Substitutions in a minibinder against a Pseudomonas tail assembly chaperone

Target, the Pseudomonas tail assembly chaperone: MSYAVRNDGRGYRAVPSEAAIGADEWFSLELPPDPVVPLEQRVDAARVLRDGYLTTAAVRIAPLQDAVDLGSASAEDQALLALWKRYRVDLGRIEQQAGFPDDIDWPSEPVTNL

Starting minibinder, 72 residues: NRRRRRRRRYAIRRLRLILYYLIYQFRRLIRKGREKGELGSPAFRQKLDQIVRDIRAVMERLKRLEEEEQQQ

Predicted starting complex, target first:
């Protein structure tokens, strides 16, 4: 797959060969790199994404914690609660990762076989 | 009213930023998985599925808001 990449940095398009490029384009055999996004915006996006994951975790944790508090949690409920709490803790620590915000090792959501 | 339209335009800009970041992270995840030979691992698949779900949700929300904006 070949590409015509705009000289002004505003995009690219797939082309069958170098003969198909326009005057204000250059030819590439590789997919051009991602557009530059300022650091501040990448940090903001990472934090927004984390906050969404935190909201999901809170929704999942609340009923499990209630079951524990009321003495009605099964062993599976308790195990799942621990996994969701670990997930939430790891989400809260993403800014401590050396790769933040560009190379974040996002924790995986707990999975259940129910 | 003007306050509802301003909130909608802000939400559109914010969602576009999130979408940009998610696509960037999706491409990075694929590149890293290919480099490490981990494309078939369950852990990699789980992370990939999560990003795809997030991209789809943002795209659907953005589409609805952009249609509402055009109706004004």

The target site included a helical surface from Gln41 to Tyr53, strand residues such as Tyr12 and Arg13, and loops carrying the acidic Asp34, Asp102 and Asp103. The starting binder, the first lead, could not be placed reliably on the target. All structures and binding effects here were computed, and experiments might show something different.

Step 1. Here is what R14W+K32T did to this binder: it lowered predicted affinity. The pair removed positive charges from the binder's first helix, but neither version had a dependable pose, so contacts could not explain the decline. The starting design remained the current lead.

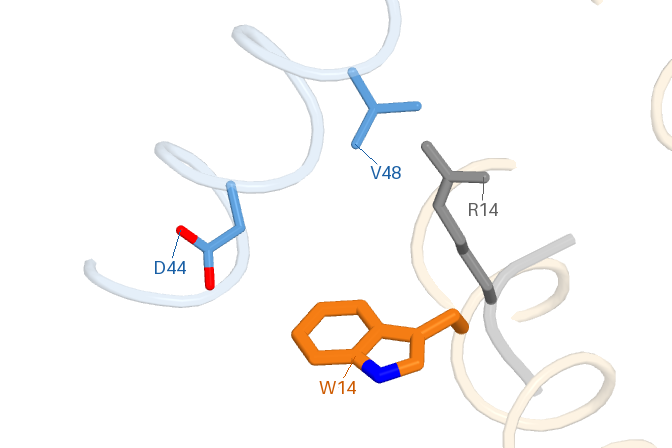
R14W near target Asp44 and Val48, with the old side chain gray, the new one orange and target residues blue. In every panel, a dashed line is a polar contact in that particular model; some don't hold up in repeat predictions, and the text doesn't count them.

Step 2. With Q25V, the modelled association seemed to improve. The binder now took a definite pose, with Val25 on its first helix just grazing target Asp102. So light a contact explained little, though a small nonpolar side chain may have fitted beside that loop more easily than glutamine. Q25V was kept.

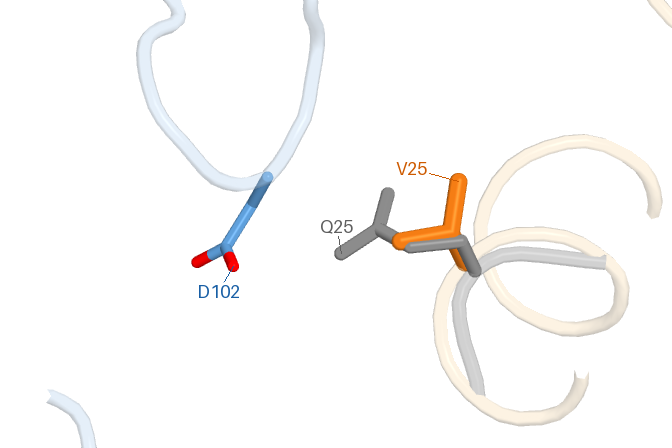
Q25V beside target Asp102, with the old binder laid onto the new pose.

Step 3. With Y24H in place, predicted binding was weaker than for the current lead. Binder Tyr24, on the first helix, had rested against target Arg42 and Asp102, whereas the histidine variant had no reliable placement. The smaller ring perhaps covered that surface less well. Tyr24 stayed.

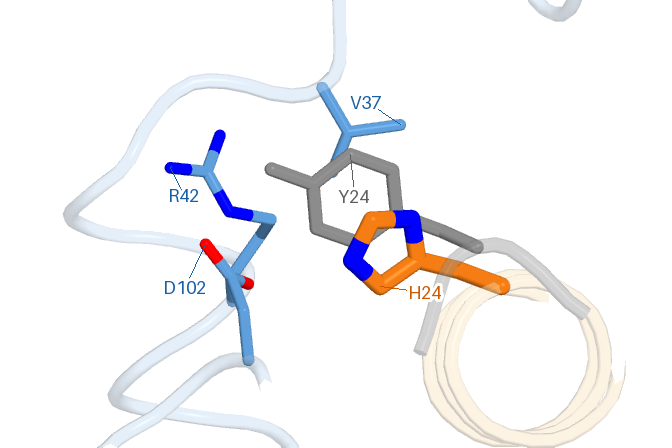
Y24H with target Val37, Arg42 and Asp102.

Step 4. When Q46S was made, computed binding stayed about level. Binder Gln46, on the second helix, had only brushed target Ser108, and serine made no lasting contact. The pose shifted and binder Ile23 left target Tyr12 and Leu31, apparently at little cost. The substitution was not kept.

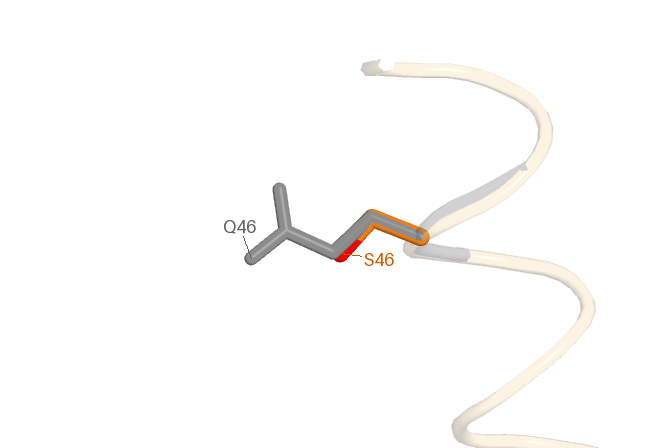
Q46S, with the old binder laid onto the new pose and no target residue close enough to draw.

Step 5. The effect of I18Y+D54F was to lower predicted affinity. Binder Ile18, on the first helix, had nestled against target Ala45, Val48 and Leu49, while Asp54, on the second, had hydrogen-bonded to target Tyr53. The variant's pose was uncertain. Tyrosine may have crowded the nonpolar patch, and phenylalanine could not supply that hydrogen bond; either could have been responsible. Both were discarded.

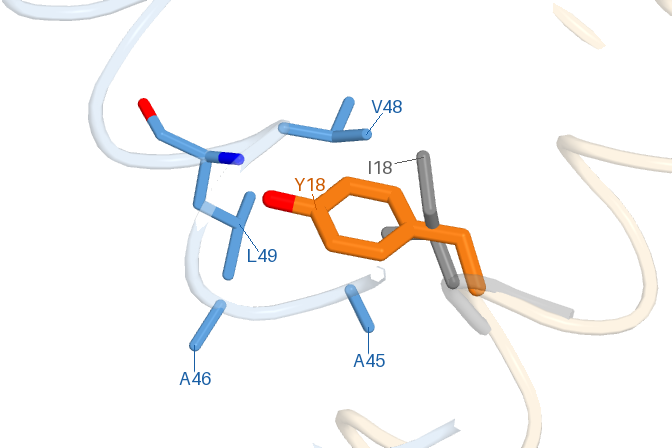
I18Y laid onto the earlier pose, with target Ala45, Ala46, Val48 and Leu49.

Step 6. With I18V, the modelled association seemed to improve greatly. Binder Val18 met the same target residues as isoleucine had, Ala45, Val48 and Leu49, while binder Ile23 lost touch with target Leu31. These contacts did not account for so large a gain. Possibly a side chain shorter by one carbon let the helices sit together more comfortably. This became the current lead.

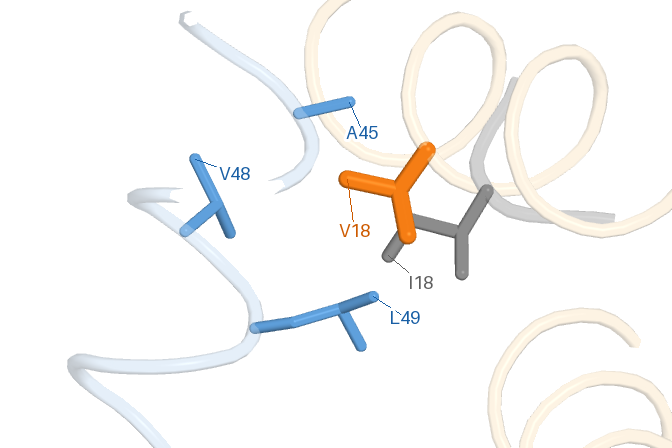
I18V with target Ala45, Val48 and Leu49.

Step 7. With R27N in place, predicted binding was about the same as for the current lead. Binder Arg27, on the first helix, had lain along target Leu31, Pro33 and Asp34, hydrogen-bonding to the Pro32 backbone and forming a salt bridge with Asp34. Asparagine instead hydrogen-bonded to Asp34 and the Pro33 backbone. The pose shifted, with gains and losses in packing elsewhere that may have balanced out. Arg27 stayed.

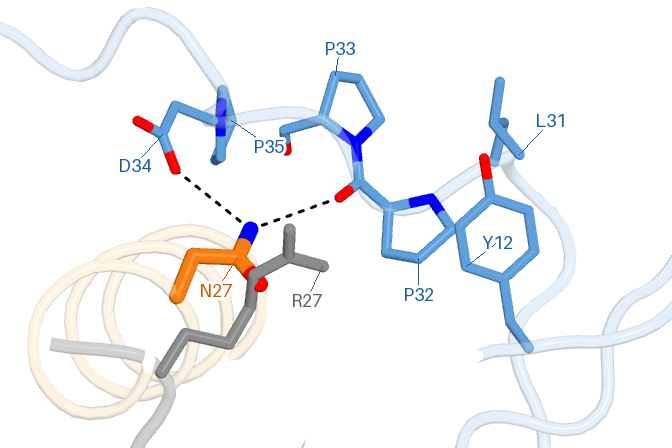
R27N with target Tyr12 and Leu31 through Pro35.

Step 8. When R28H+K32R was made in the first helix, computed binding went down. Binder His28 still touched target Asp102 but lacked arginine's salt bridge to Asp103, whereas Arg32 preserved lysine's bridge to Asp103. In the shifted pose, binder Lys47 also paired with Asp103, but binder Ile23 left target Tyr12, and binder Arg27 left target Leu31 and Pro32. The losses plausibly outweighed the new bridge. Neither substitution was kept.

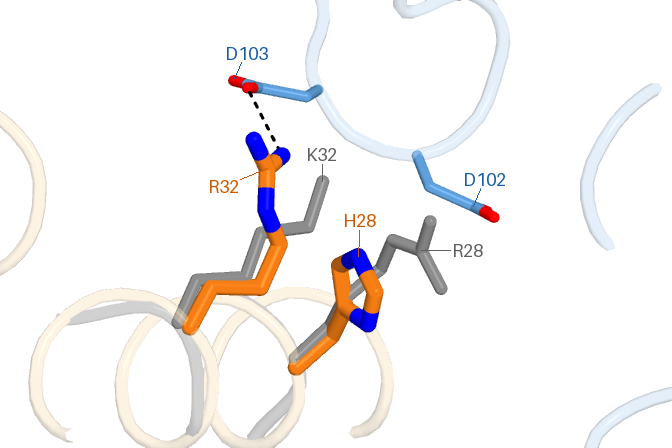
R28H+K32R with target Asp102 and Asp103, the old binder laid onto the new pose.

Step 9. Here is what R14L+Q50H did: it raised predicted affinity. Binder Leu14 packed against target Val48, which arginine had only skimmed. On the second helix, His50 turned glutamine's faint contact with target Tyr53 into a hydrogen bond and also leaned on target Trp106. Either improved fit could have helped, even though the pose moved, parting binder Arg28 from target Asp103 and binder Met59 from target Arg13. Both substitutions were carried forward.

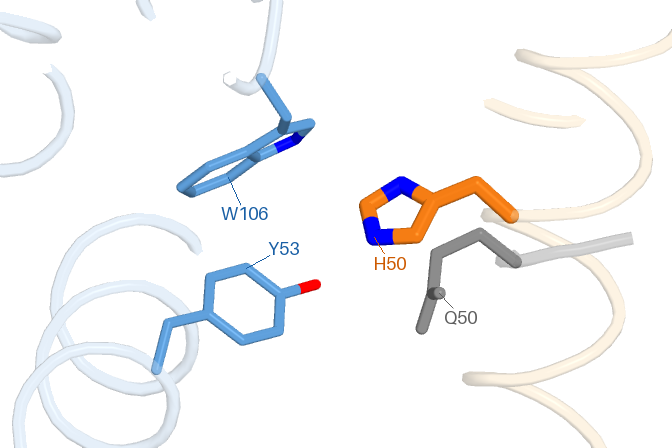
Q50H with target Tyr53 and Trp106.

Step 10. With Y21P+V25I, the modelled association seemed to deteriorate sharply. Binder Tyr21, on the first helix, had sat against target Arg42, Ala45, Ala46 and Leu49 and hydrogen-bonded to the Pro101 backbone, while binder Val25 had rested on target Asp102. No trustworthy pose remained. Proline removed the aromatic ring and probably disturbed the helix, although isoleucine's share was unknown. The pair was dropped.

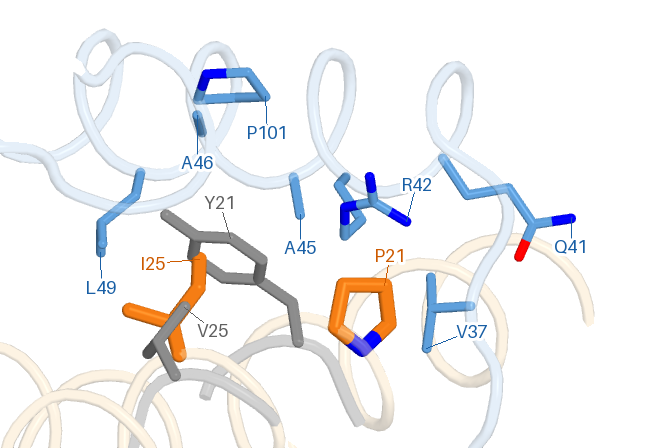
Y21P+V25I with target residues including Arg42, Ala45, Ala46, Leu49 and Pro101.

Step 11. With Y10R in place, expected binding roughly matched that of the current lead. Neither side chain at this first-helix position held a steady contact with the target, which probably explained the tolerance, although the pose shifted and binder Val25 moved off target Asp102. Tyr10 was retained.

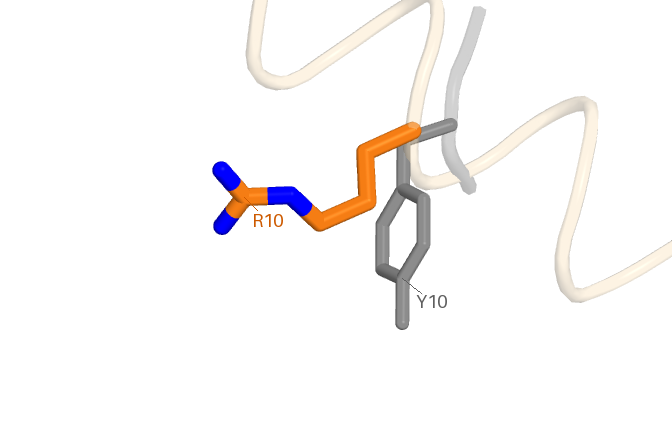
Y10R, with no target residue close enough to draw.

Step 12. When R4E+I23T was made in the first helix, computed binding went up. Binder Ile23 had touched target Pro35; threonine instead packed against target Tyr12 and hydrogen-bonded to its backbone. The pose adjusted, bringing binder Arg16 and Leu19 against target Arg13 despite the arginines' like charges. Binder position 4 made no lasting contact either way, so threonine's hydroxyl offered the more direct explanation, but the charge reversal may also have contributed. Both were kept.

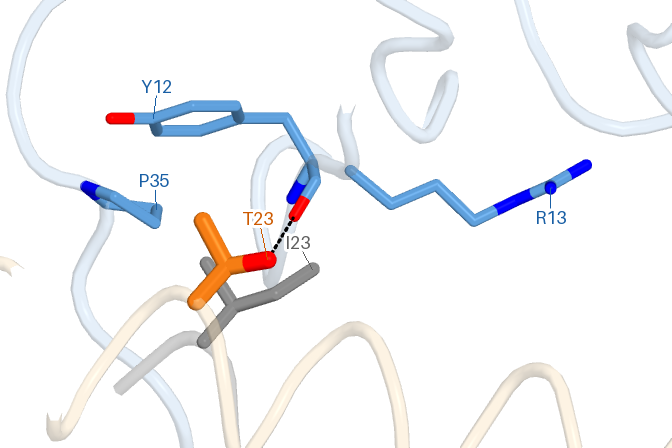
I23T with target Tyr12, Arg13 and Pro35.

Step 13. What Y21L+V25I did was to lower predicted affinity steeply. The binder adopted a different pose, in which neither new residue engaged the target steadily. Leucine suits helices, so helix breaking was an unlikely cause here. Loss of tyrosine's broad packing and hydrogen bond fitted both this result and step 10, but so did harm from the shared V25I. The current lead stood.

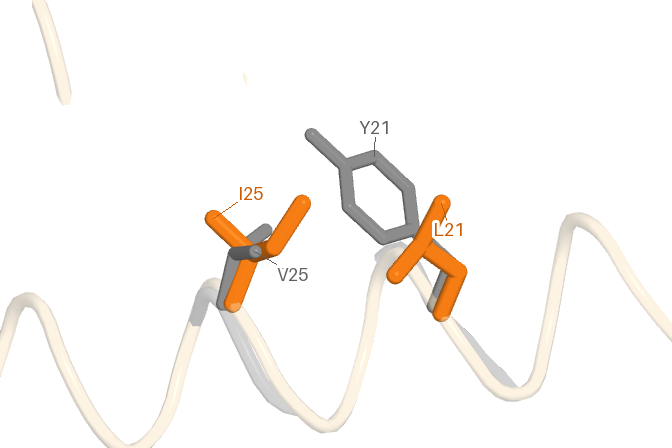
Y21L+V25I, with the old binder laid onto the new pose and no target residue close enough to draw.

Step 14. With D49A, the modelled association seemed to hold. Binder position 49, on the second helix, had no persistent target partner as either aspartate or alanine, so its charge appeared to matter little. The substitution was not adopted.

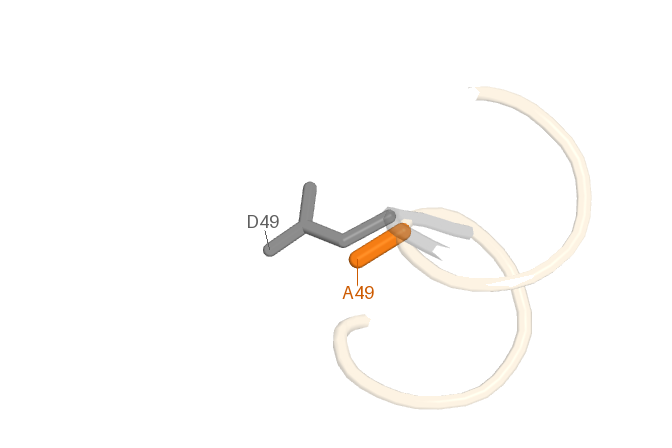
D49A, with no target residue close enough to draw.

Step 15. With Y21K+L22P in place, predicted binding was far weaker than for the current lead. Binder Tyr21 had linked the target helix to the Pro101 loop, and binder Leu22 had touched target Leu49; the variant could not be placed reliably. Lysine probably substituted poorly for the aromatic ring, and proline may have distorted the first helix. Both were rejected.

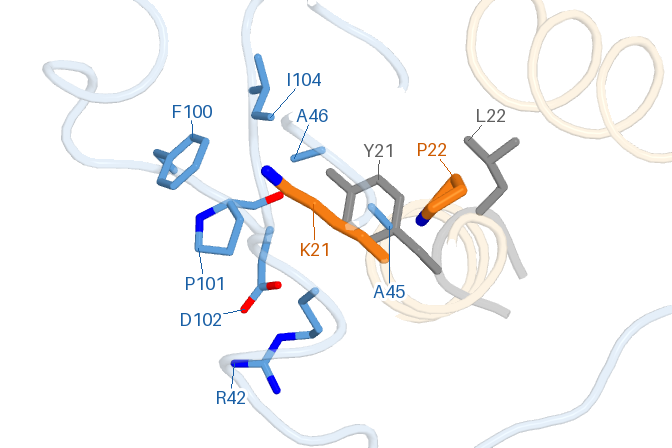
Y21K+L22P laid onto the earlier pose, with target residues including Arg42, Ala45, Ala46 and Pro101.

Step 16. When L17I was made, computed binding essentially stayed put. Binder Leu17, on the first helix, had packed against target Gln41, Asp44 and Ala45, whereas isoleucine only grazed Gln41 and Ala45. Close packing there was apparently not essential. Leu17 remained.

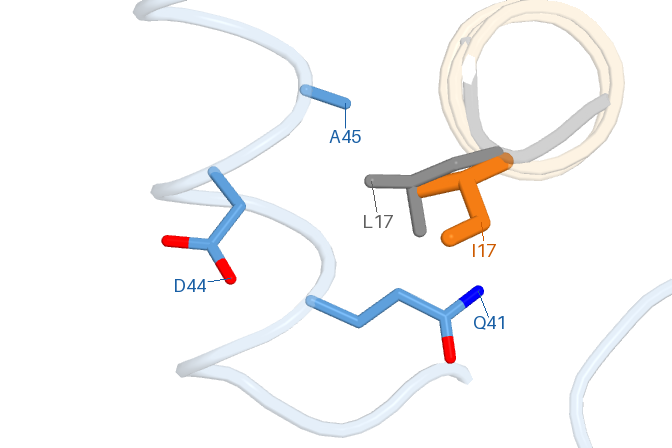
L17I with target Gln41, Asp44 and Ala45.

The best design overall came from step 12 and carried R4E+R14L+I18V+I23T+Q25V+Q50H. It had a confidently modelled interface and was predicted to bind far better than the start.

Final sequence: NRRERRRRRYAIRLLRLVLYYLTYVFRRLIRKGREKGELGSPAFRQKLDHIVRDIRAVMERLKRLEEEEQQQ

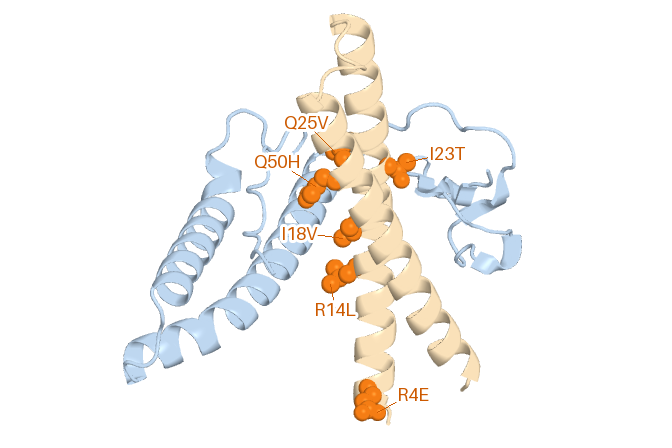
The whole final complex, with the target pale blue, the binder pale orange and side chains that differ from the start as orange spheres.

Against this target, the predictions favored a binder whose first helix carried most of the interface. Nonpolar Val18 and Leu22 covered the target patch around Leu49, with valine much preferred to isoleucine at 18. Binder Tyr21 spanned the target helix and the Pro101 backbone, Tyr24 lay against target Val37 and Arg42, and compact Val25 sat with Arg28 beside target Asp102.

Polar groups completed the favored surface. Binder Tyr20 packed around target Tyr12 and Arg13 and hydrogen-bonded to Glu25, while binder Arg27 and Arg31 paired with target Asp34. Positions 20 and 31 were never varied, and asparagine served about equally well at 27. Binder Thr23 offered a hydroxyl to the target Tyr12 backbone, and on the second helix His50 met target Trp106 and Asp54 hydrogen-bonded to target Tyr53. The gains with Thr23 and His50 came only alongside Glu4 and Leu14, respectively.

The predictions disfavored histidine at binder position 24 and, most strongly, every pair that replaced Tyr21, including those putting proline in the first helix. They also went against I18Y+D54F, R28H+K32R and R14W+K32T, though no single member of those pairs could be blamed. Substitutions at the noncontacting binder positions 10 and 49 offered no predicted benefit.